The surface that this nanobody covered on the bacterial ribonuclease VapC was built mostly from helices, with a few loop residues alongside. It combined a run of acidic side chains, two arginines and a patch of aliphatic residues, so it offered a binder both charged partners and nonpolar surface.

Target sequence: MTVFLDTNLLVYAQSRDAKSETARQIILEGGVISVQVLNEFTSVLRRKFSMTWDELAEALDDVRTALDTIRPIDLETHSAAVELAREHGLNFYDALIVAAALEAGCDQLLTEDMQAGRRINGLAIVNPFRR

Starting nanobody sequence: QVQLQESGGGSVQAGGSLRLSCVASGSPLSQYKMDWYRQAPGKQRELVAGISLLGRTKYGDFVKGRFTISRDNAKNTVYLQMDSLKPEDTAVYYCAAIETPRSSEDGIYWGHGTQVTVSS

Structure prediction before any mutation:
């Protein structure tokens, strides 16, 4: 089983939230992300947590070390995301994550922000913080 | 807040080994980046080793593969295995717990230190 991780799991892993320990455990079990997830993670750490670039470099190195697979985003991914957003009523960046997860052949997308229990083209949307 | 207590220091001959322990109480160690620092008489405190929230390690240049940091979250303990010790490693060794993300109060919590003495 191959899982794709949404940005908020990475953000929780750098937080002192009730969900942070669970997020760290999930990341340590491995998974797939895209460069877009990494871009969003970088933006959130700068804006929300006011991390210095040195602190941010450490957090990014943590993610790169823990997750063996970080996939690029290309024109094909973008085109698929546009179609998914239109077809399923997703905001674009959610659709981009779904598109990347489908291209990677993932069985599940772990996210808090999309409707759990939903299935998009064989990809199961799972909220790992709920049963 | 987290409280830290180091142990495992002592005297050893050059080429010997020591294992330092840092036991945390008051908070789960898994919530912190953990560092070991050292300070020799007349010198500034310097980073020896660090371990991140996700287990990534880093070392001061002087370590040159001789030391290994690890953590055991179940025992709320971080370790520093020190091998091939040299007289210049003589110092007081401190563990530090670093909050991530930083709260409105910038949280770095220090242990009391443990003495390491390496004789020739």
């Amino acid at each position: 089983m191959t899982v794709f991780l949404d940005t908020n799991l990475l953000v929780y892993a750098q937080s002192r939230d009730a969900k942070s320990e669970t997020a760290r455990q999930i990341i340590l079990e491995g998974g797939v992300i895209s460069v877009q997830v990494l871009n969003e993670f970088t933006s959130v750490l700068r804006r929300k947590f006011s991390m210095t670039w040195d602190e941010l470099a450490e957090a990014l190195d943590d993610v790169r070390t823990a997750l063996d697979t970080i996939r690029p985003i290309d024109l094909e991914t973008h085109s698929a995301a546009v179609e998914l957003a239109r077809e399923h009523g997703l905001n674009f960046y959610d659709a981009l994550i779904v598109a990347a997860a489908l291209e990677a052949g993932c069985d599940q997308l772990l996210t808090e922000d999309m409707q759990a229990g939903r299935r998009i083209n064989g990809l199961a949307i799972v909220n790992p913080f709920r049963r | 807040q987290v409280q830290l207590q180091e142990s495992g220091g002592g005297s050893v001959q050059a080429g010997g080994s020591l294992r330092l322990s840092c036991v945390a109480s008051g908070s789960p160690l898994s919530q912190y980046k953990m560092d070991w620092y050292r300070q020799a008489p007349g010198k500034q405190r310097e980073l020896v080793a660090g371990i991140s929230l996700l287990g990534r390690t880093k070392y001061g240049d002087f370590v040159k593969g001789r030391f290994t940091i690890s953590r055991d979250n179940a025992k709320n303990t971080v370790y520093l295995q020190m091998d091939s010790l040299k007289p210049e490693d003589t110092a007081v060794y401190y563990c530090a717990a670093i909050e991530t993300p930083r709260s409105s109060e910038d949280g770095i919590y220090w242990g009391h230190g443990t003495q390491v003495t390496v004789s020739s």

Residues are numbered sequentially along each chain, not by an antibody numbering scheme. Nothing was measured at the bench: the structures were predicted, and each change in binding was judged from a score given to the modelled interface. Each variant was made from the running best, initially the starting design, and compared with it.

All three of the nanobody's binding loops touched the target at the outset. In CDR1, Ser30 hydrogen-bonded to target Glu21 and Arg24, and Lys33 paired with target Glu58. CDR2 set Leu53 and Leu54 against the target, while Ser52, Arg56 and Lys58 met its acidic residues. In CDR3, Glu99, Pro101 and Arg102 reached target Arg16, Phe49 and Glu55, respectively.

The first variant had histidine in place of Lys33, valine in place of Ser52, arginine in place of Pro101 and alanine in place of Arg102. It was inferior by the score and could not be placed reliably on the target. The original residues had supplied salt bridges to target Glu58 and Glu55, a hydrogen bond to Asp62 and packing against Phe49. With all four altered at once, no single one could be blamed.

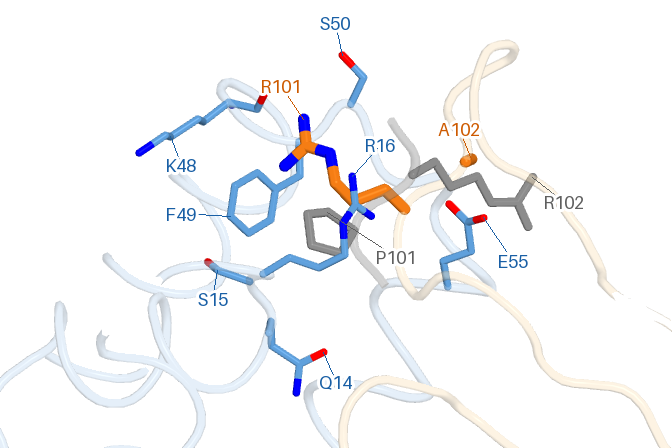
Arginine at binder position 101 and alanine at 102, laid onto the earlier pose near target Arg16, Phe49 and Glu55, with old side chains gray, new ones orange and target residues blue. The close-ups each come from a single predicted structure, whose polar contacts are dashed; some don't hold up in repeat predictions, and the text doesn't count them.

Methionine in place of Leu54, tried alone, was inferior by the score. The leucine had lain against target Arg24, Ile27, Leu28 and Asp62, whereas the variant had no dependable binding position. Methionine is also hydrophobic, but it is unbranched and more flexible, which suggested that shape mattered here as well as nonpolar character.

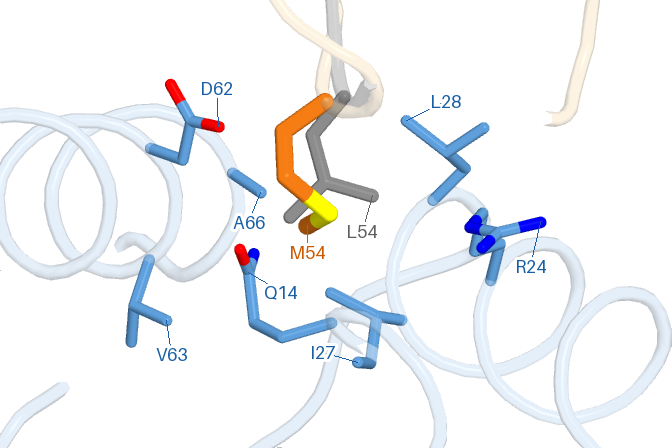
Methionine at binder position 54, laid onto the earlier pose beside target Arg24, Ile27, Leu28 and Asp62.

Glycine in place of both Thr100 and Ser103 gave a variant that was inferior by the score, with an uncertain placement. Thr100 had only grazed target Gln14, Ser15, Arg16 and Met51, and Ser103 had made no consistent contact, so lost contacts explained little. Two glycines may have made CDR3 too flexible.

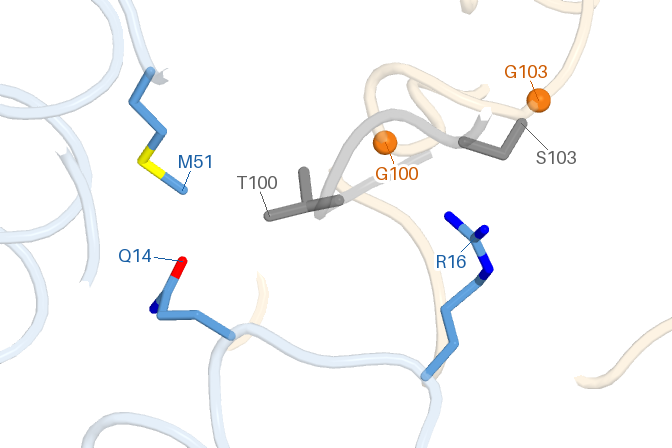
Glycines at binder positions 100 and 103, laid onto the earlier pose near target Gln14, Arg16 and Met51.

With phenylalanine in place of Leu54 and valine in place of Pro101, the design was inferior by the score. No convincing complex emerged. Both replacements were nonpolar, but they reshaped two packing sites together, one on target Ile27 and Leu28 and the other on Phe49.

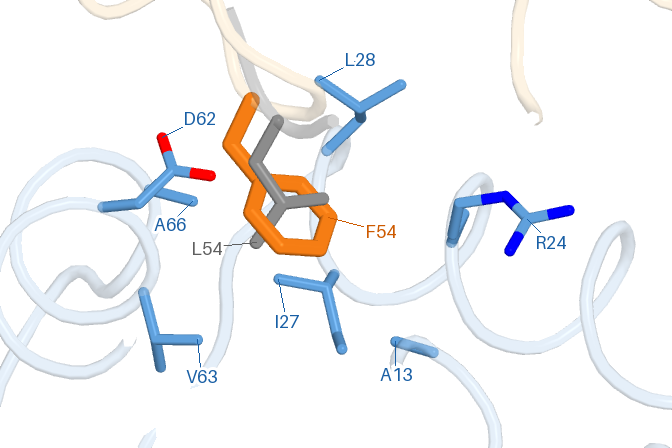
Phenylalanine at binder position 54, shown with target Ala13, Arg24, Ile27, Leu28 and Asp62.

Another variant carried tyrosine in place of both Ser52 and Arg56, glutamate in place of Thr100 and aspartate in place of Pro101. By the score it was inferior, and its position on the target was unresolved. It gave up the residues that had bonded to target Asp62 and Asp61, and put a charge where proline had met Phe49. Adding two carboxylates to a binder facing a largely acidic surface may also have been unfavorable.

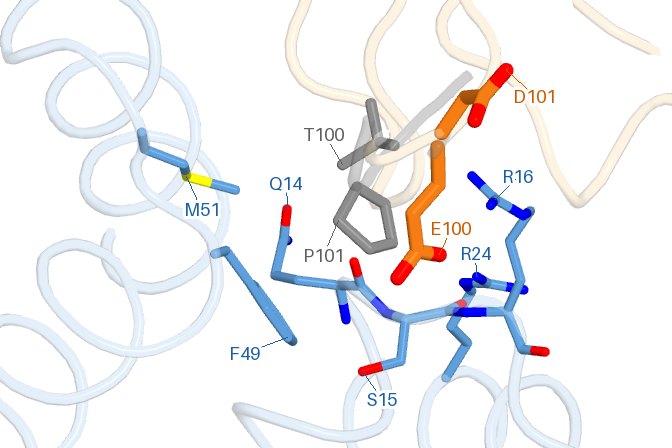
Glutamate at binder position 100 and aspartate at 101, laid onto the earlier pose near target Gln14, Arg16 and Phe49.

Threonine in place of Ser52, methionine in place of Leu53, serine in place of Thr100 and lysine in place of Arg102 were together inferior by the score. Each kept the general chemistry of its predecessor, yet the prediction did not settle on a binding mode. Leu53 had rested on target Gln14 and Arg24, and Ser52 and Arg102 had bonded to target Asp62 and Glu55. The contacts did not reveal which change mattered.

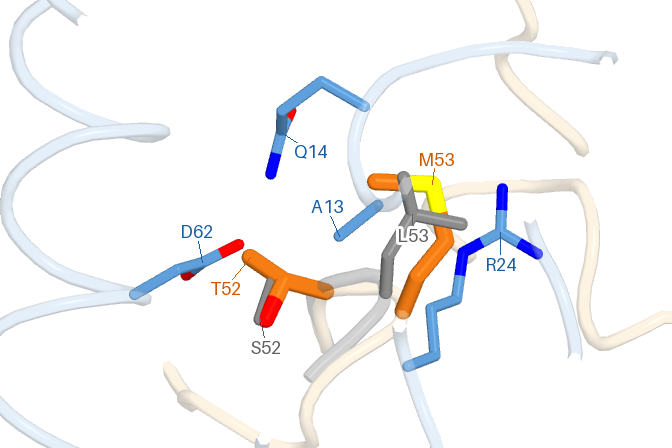
Threonine at binder position 52 and methionine at 53, laid onto the earlier pose beside target Gln14, Arg24 and Asp62.

A variant with only histidine in place of Leu54 proved inferior by the score and lacked a trustworthy pose. A flat, polar ring was presumably a poor substitute for leucine against the aliphatic side chains of target Ile27 and Leu28.

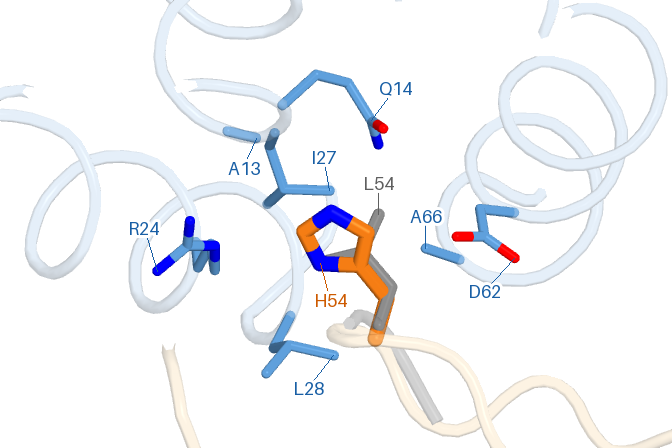
Histidine at binder position 54, laid onto the earlier pose among target Arg24, Ile27, Leu28 and Asp62.

Valine in place of Ser30, aspartate in place of both Leu53 and Leu54, and arginine in place of Ser103 made a design that was inferior by the score. Its docking was uncertain. Valine lacked the hydroxyl with which to bond to target Glu21, and the aspartates brought negative charge to the nonpolar patch and close to target Asp62. Either could have hurt, but the effects were not separable.

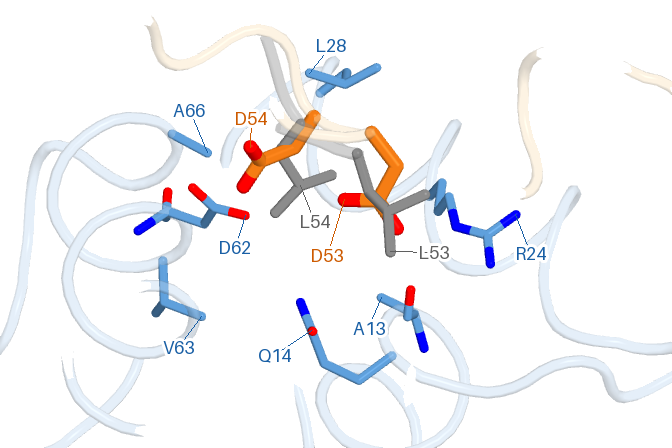
Aspartates at binder positions 53 and 54, laid onto the earlier pose near target Arg24, Leu28 and Asp62.

Tyrosine in place of Pro101 was, on its own, inferior by the score. Proline had packed against target Phe49, and although an aromatic ring might seem a natural partner for that residue, no reliable complex was predicted. Proline's compact ring and its restraint of the CDR3 backbone may both have been useful.

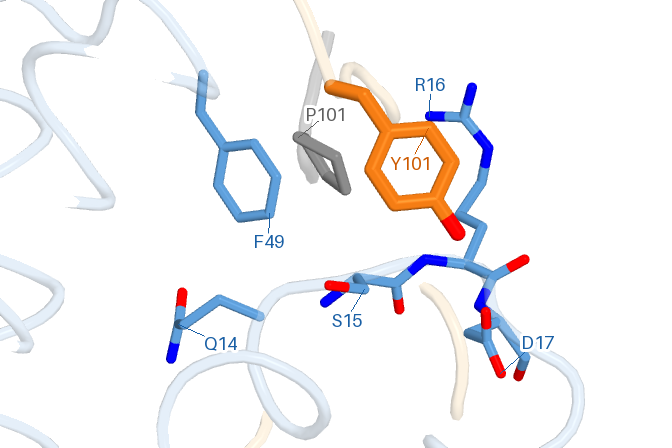
Tyrosine at binder position 101, laid onto the earlier pose near target Ser15, Arg16 and Phe49.

Next came glutamate in place of Ser52, tyrosine in place of Leu54, lysine in place of Arg56 and histidine in place of Ser103. This combination was inferior by the score, with no well-defined placement. Lysine kept the charge that had paired with target Asp61, but glutamate put an acid where serine had bonded to target Asp62, and tyrosine enlarged the residue on the aliphatic patch. The starting design remained the running best.

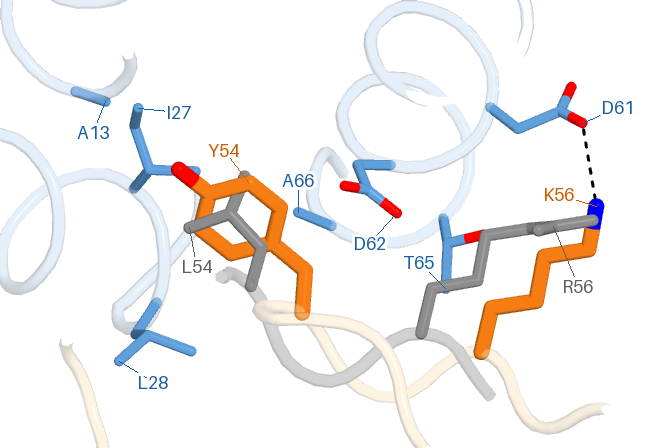
Tyrosine at binder position 54 and lysine at 56, shown with target Ile27, Leu28, Asp61 and Asp62.

Histidine in place of Ser30, combined with valine in place of Thr100, was superior by the score. His30 retained the hydrogen bond to target Glu21 and the backbone bond to Arg24, and it also packed against Glu21. Valine, similar in shape to threonine but without the hydroxyl, turned a glancing contact into packing on target Gln14. The salt bridge from binder Arg102 to target Glu55 disappeared, so the added packing seemed to outweigh it. Both substitutions entered the running best, their individual shares unknown.

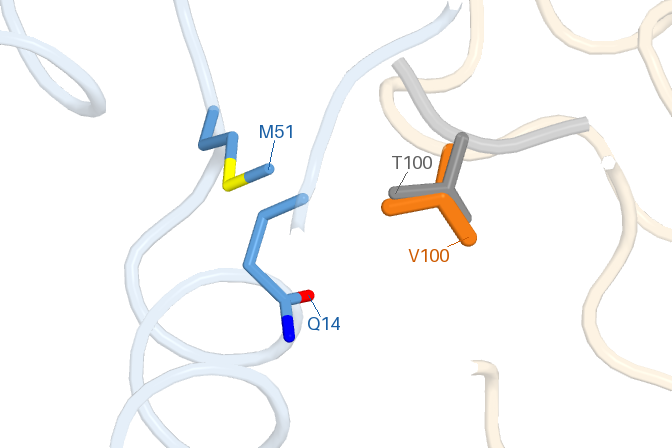
Valine at binder position 100, shown with target Gln14 and Met51.

The variant with histidine in place of Arg56 was superior by the score and became the running best. Arginine had packed on target Asp61 and formed a salt bridge with it. Histidine gave up that bridge but lay against Asp61, Asp62 and Thr65, hydrogen-bonding to Thr65 and making a backbone hydrogen bond with Asp62. Nearby, binder Ser52 gained packing on target Asp62, and Leu54 on target Ala66. The shorter residue apparently let CDR2 sit more snugly against the helix, which counted for more than the charge pair.

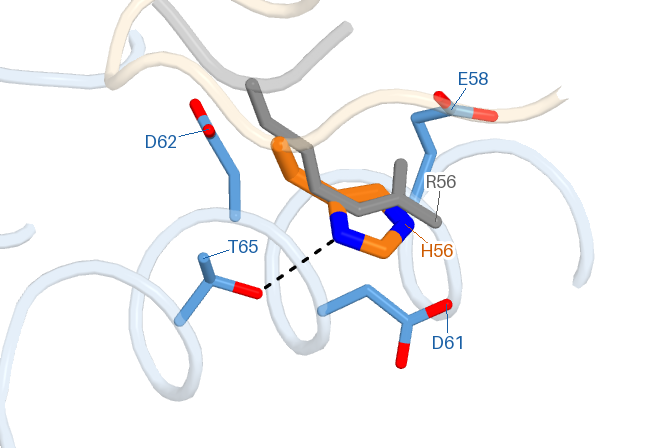
Histidine at binder position 56, shown with target Glu58, Asp61, Asp62 and Thr65.

Phenylalanine in place of Leu54, now tested alone on this background, was inferior by the score. The ring kept most of leucine's contacts and reached target Ala13, but lost Val63. Elsewhere, binder Leu53 left target Gln14, His56 lost its bond to target Thr65, and Pro101 lost target Phe49 while gaining Arg16. The larger side chain seemed to fit only by displacing other parts of the binder, and leucine was retained.

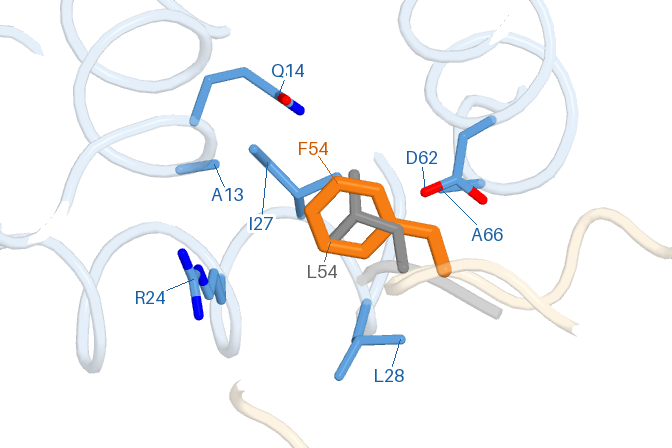
Phenylalanine at binder position 54 among target Ala13, Arg24, Ile27, Leu28, Asp62 and Ala66.

Alanine in place of Ser52 made the design superior by the score and was carried forward. In the running best, serine had been packing on target Asp62 without its original hydrogen bond, and alanine packed on the same residue. The contacts therefore did not explain the gain. Possibly it helped to shed an unused hydroxyl, since burying an unpartnered polar group is costly.

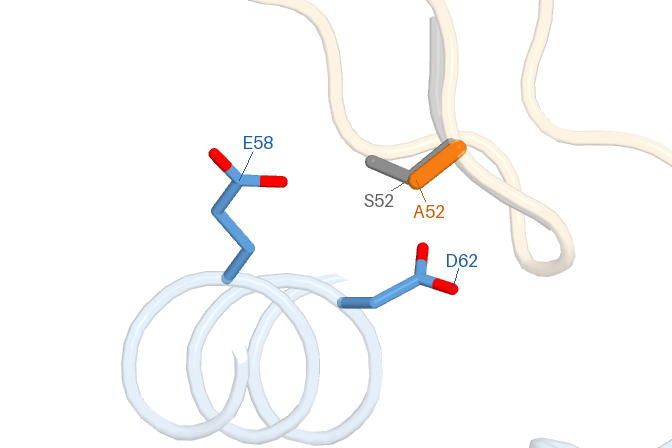
Alanine at binder position 52, shown with target Glu58 and Asp62.

With phenylalanine in place of Gly55, the result was inferior by the score. The backbone hydrogen bond to target Asp62 survived, the new ring packed on target Leu28 and Thr65, and binder His30 gained hydrogen bonds to target Arg24. These additions did not account for the decline. Glycine can adopt backbone angles that strain other residues, and the CDR2 turn may have depended on that freedom.

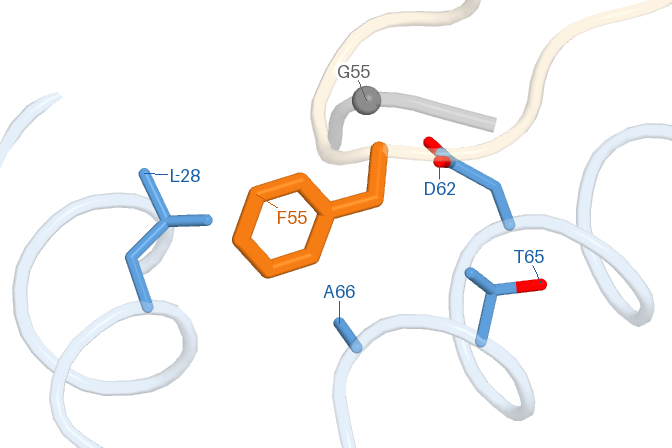
Phenylalanine at binder position 55, shown with target Leu28, Asp62, Thr65 and Ala66.

A variant with arginine in place of Lys33, leucine in place of Ala52, tryptophan in place of Leu53 and leucine in place of Pro101 was far inferior by the score. Arg33 preserved the salt bridge to target Glu58, and binder Leu52 and Lys58 added packing on that glutamate. Trp53 kept target Arg24 and the backbone bond to Asp62 but lost Gln14. Most strikingly, Leu101 touched target Ala59, whereas proline had packed on Ser15 and Phe49 and made a backbone hydrogen bond with Arg16. The added bulk seemed to have moved CDR3 off its site, although no one substitution could be held responsible.

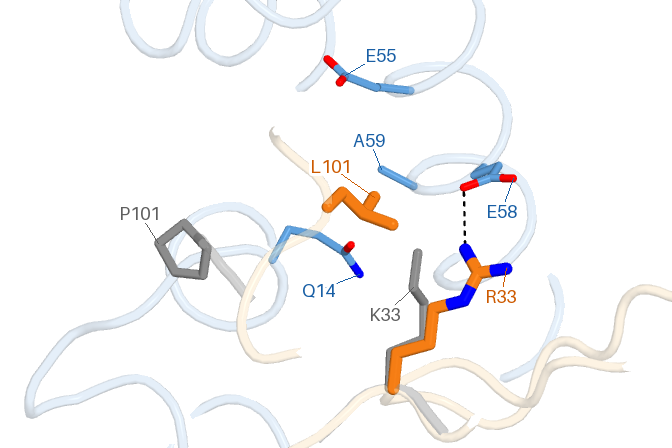
Leucine at binder position 101 and arginine at 33, with the old binder laid onto the new pose near target Glu55, Glu58 and Ala59.

Valine in place of Leu29, leucine in place of Glu99, proline in place of Arg102 and glycine in place of Ser104 gave a design that was superior by the score. Positions 29 and 104 had no persistent target contact before or after. Leu99 kept the packing on target Arg16 without glutamate's salt bridge, and Pro102 packed on target Glu55, which arginine had by then only brushed. Binder Val100 gained a backbone hydrogen bond with target Arg16, while Leu53 lost target Gln14. A second proline may have steadied CDR3, but the credit belonged to the group, and all four substitutions were kept.

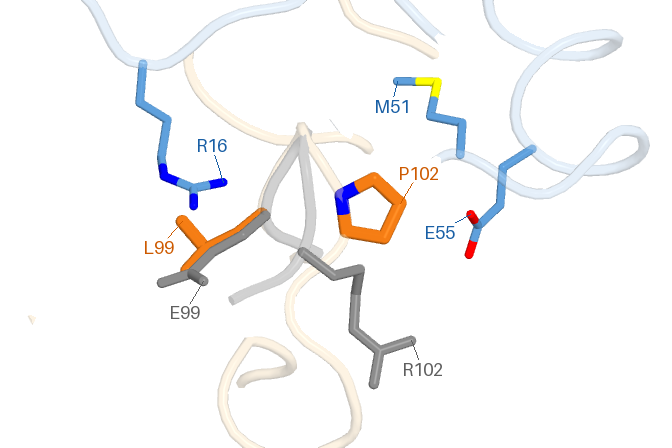
Leucine at binder position 99 and proline at 102, shown with target Arg16, Met51 and Glu55.

This was the best design overall. It was far superior to the starting nanobody by the score, and its interface was predicted with confidence.

Final nanobody sequence: QVQLQESGGGSVQAGGSLRLSCVASGSPVHQYKMDWYRQAPGKQRELVAGIALLGHTKYGDFVKGRFTISRDNAKNTVYLQMDSLKPEDTAVYYCAAILVPPSGEDGIYWGHGTQVTVSS

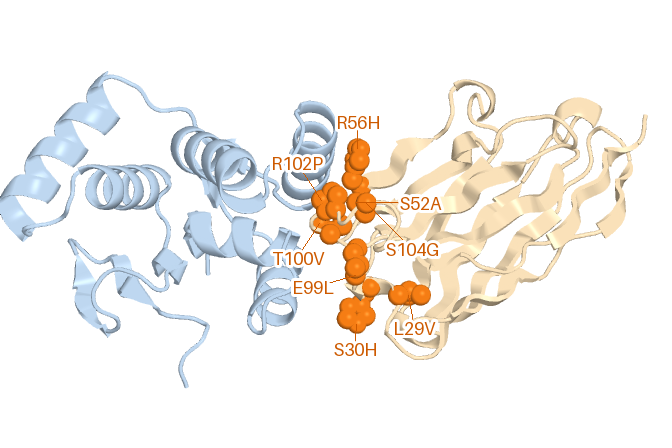
The whole final complex, with the target pale blue, the binder pale orange and the side chains that differ from the start as orange spheres.

On this target, the predictions favored a closely fitting CDR2 over the aliphatic patch and around Asp62. Binder positions 53 to 56 all made backbone hydrogen bonds with that aspartate. The preferred side chains were a small alanine at 52, leucine at 54 against target Ile27, Leu28, Val63 and Ala66, glycine at 55, and histidine at 56 bonding to target Thr65. Leu53 remained on target Arg24, although it was never varied alone.

In CDR3, the predictions favored nonpolar residues: Leu99 on target Arg16, Val100 on Gln14, Pro101 on Ser15, Arg16 and Phe49, and Pro102 on Glu55. Of these, only the proline at 101 was supported by a single-substitution test. In CDR1, His30 packed on target Glu21, and Lys33 held the one remaining salt bridge, to target Glu58.

The substitutions to avoid, by these predictions, were aromatic, polar or more flexible residues at binder position 54, a bulky residue at 55, and probably any replacement of Pro101. Charged as this surface was, the modelled binding favored close packing and backbone hydrogen bonds over a larger number of salt bridges.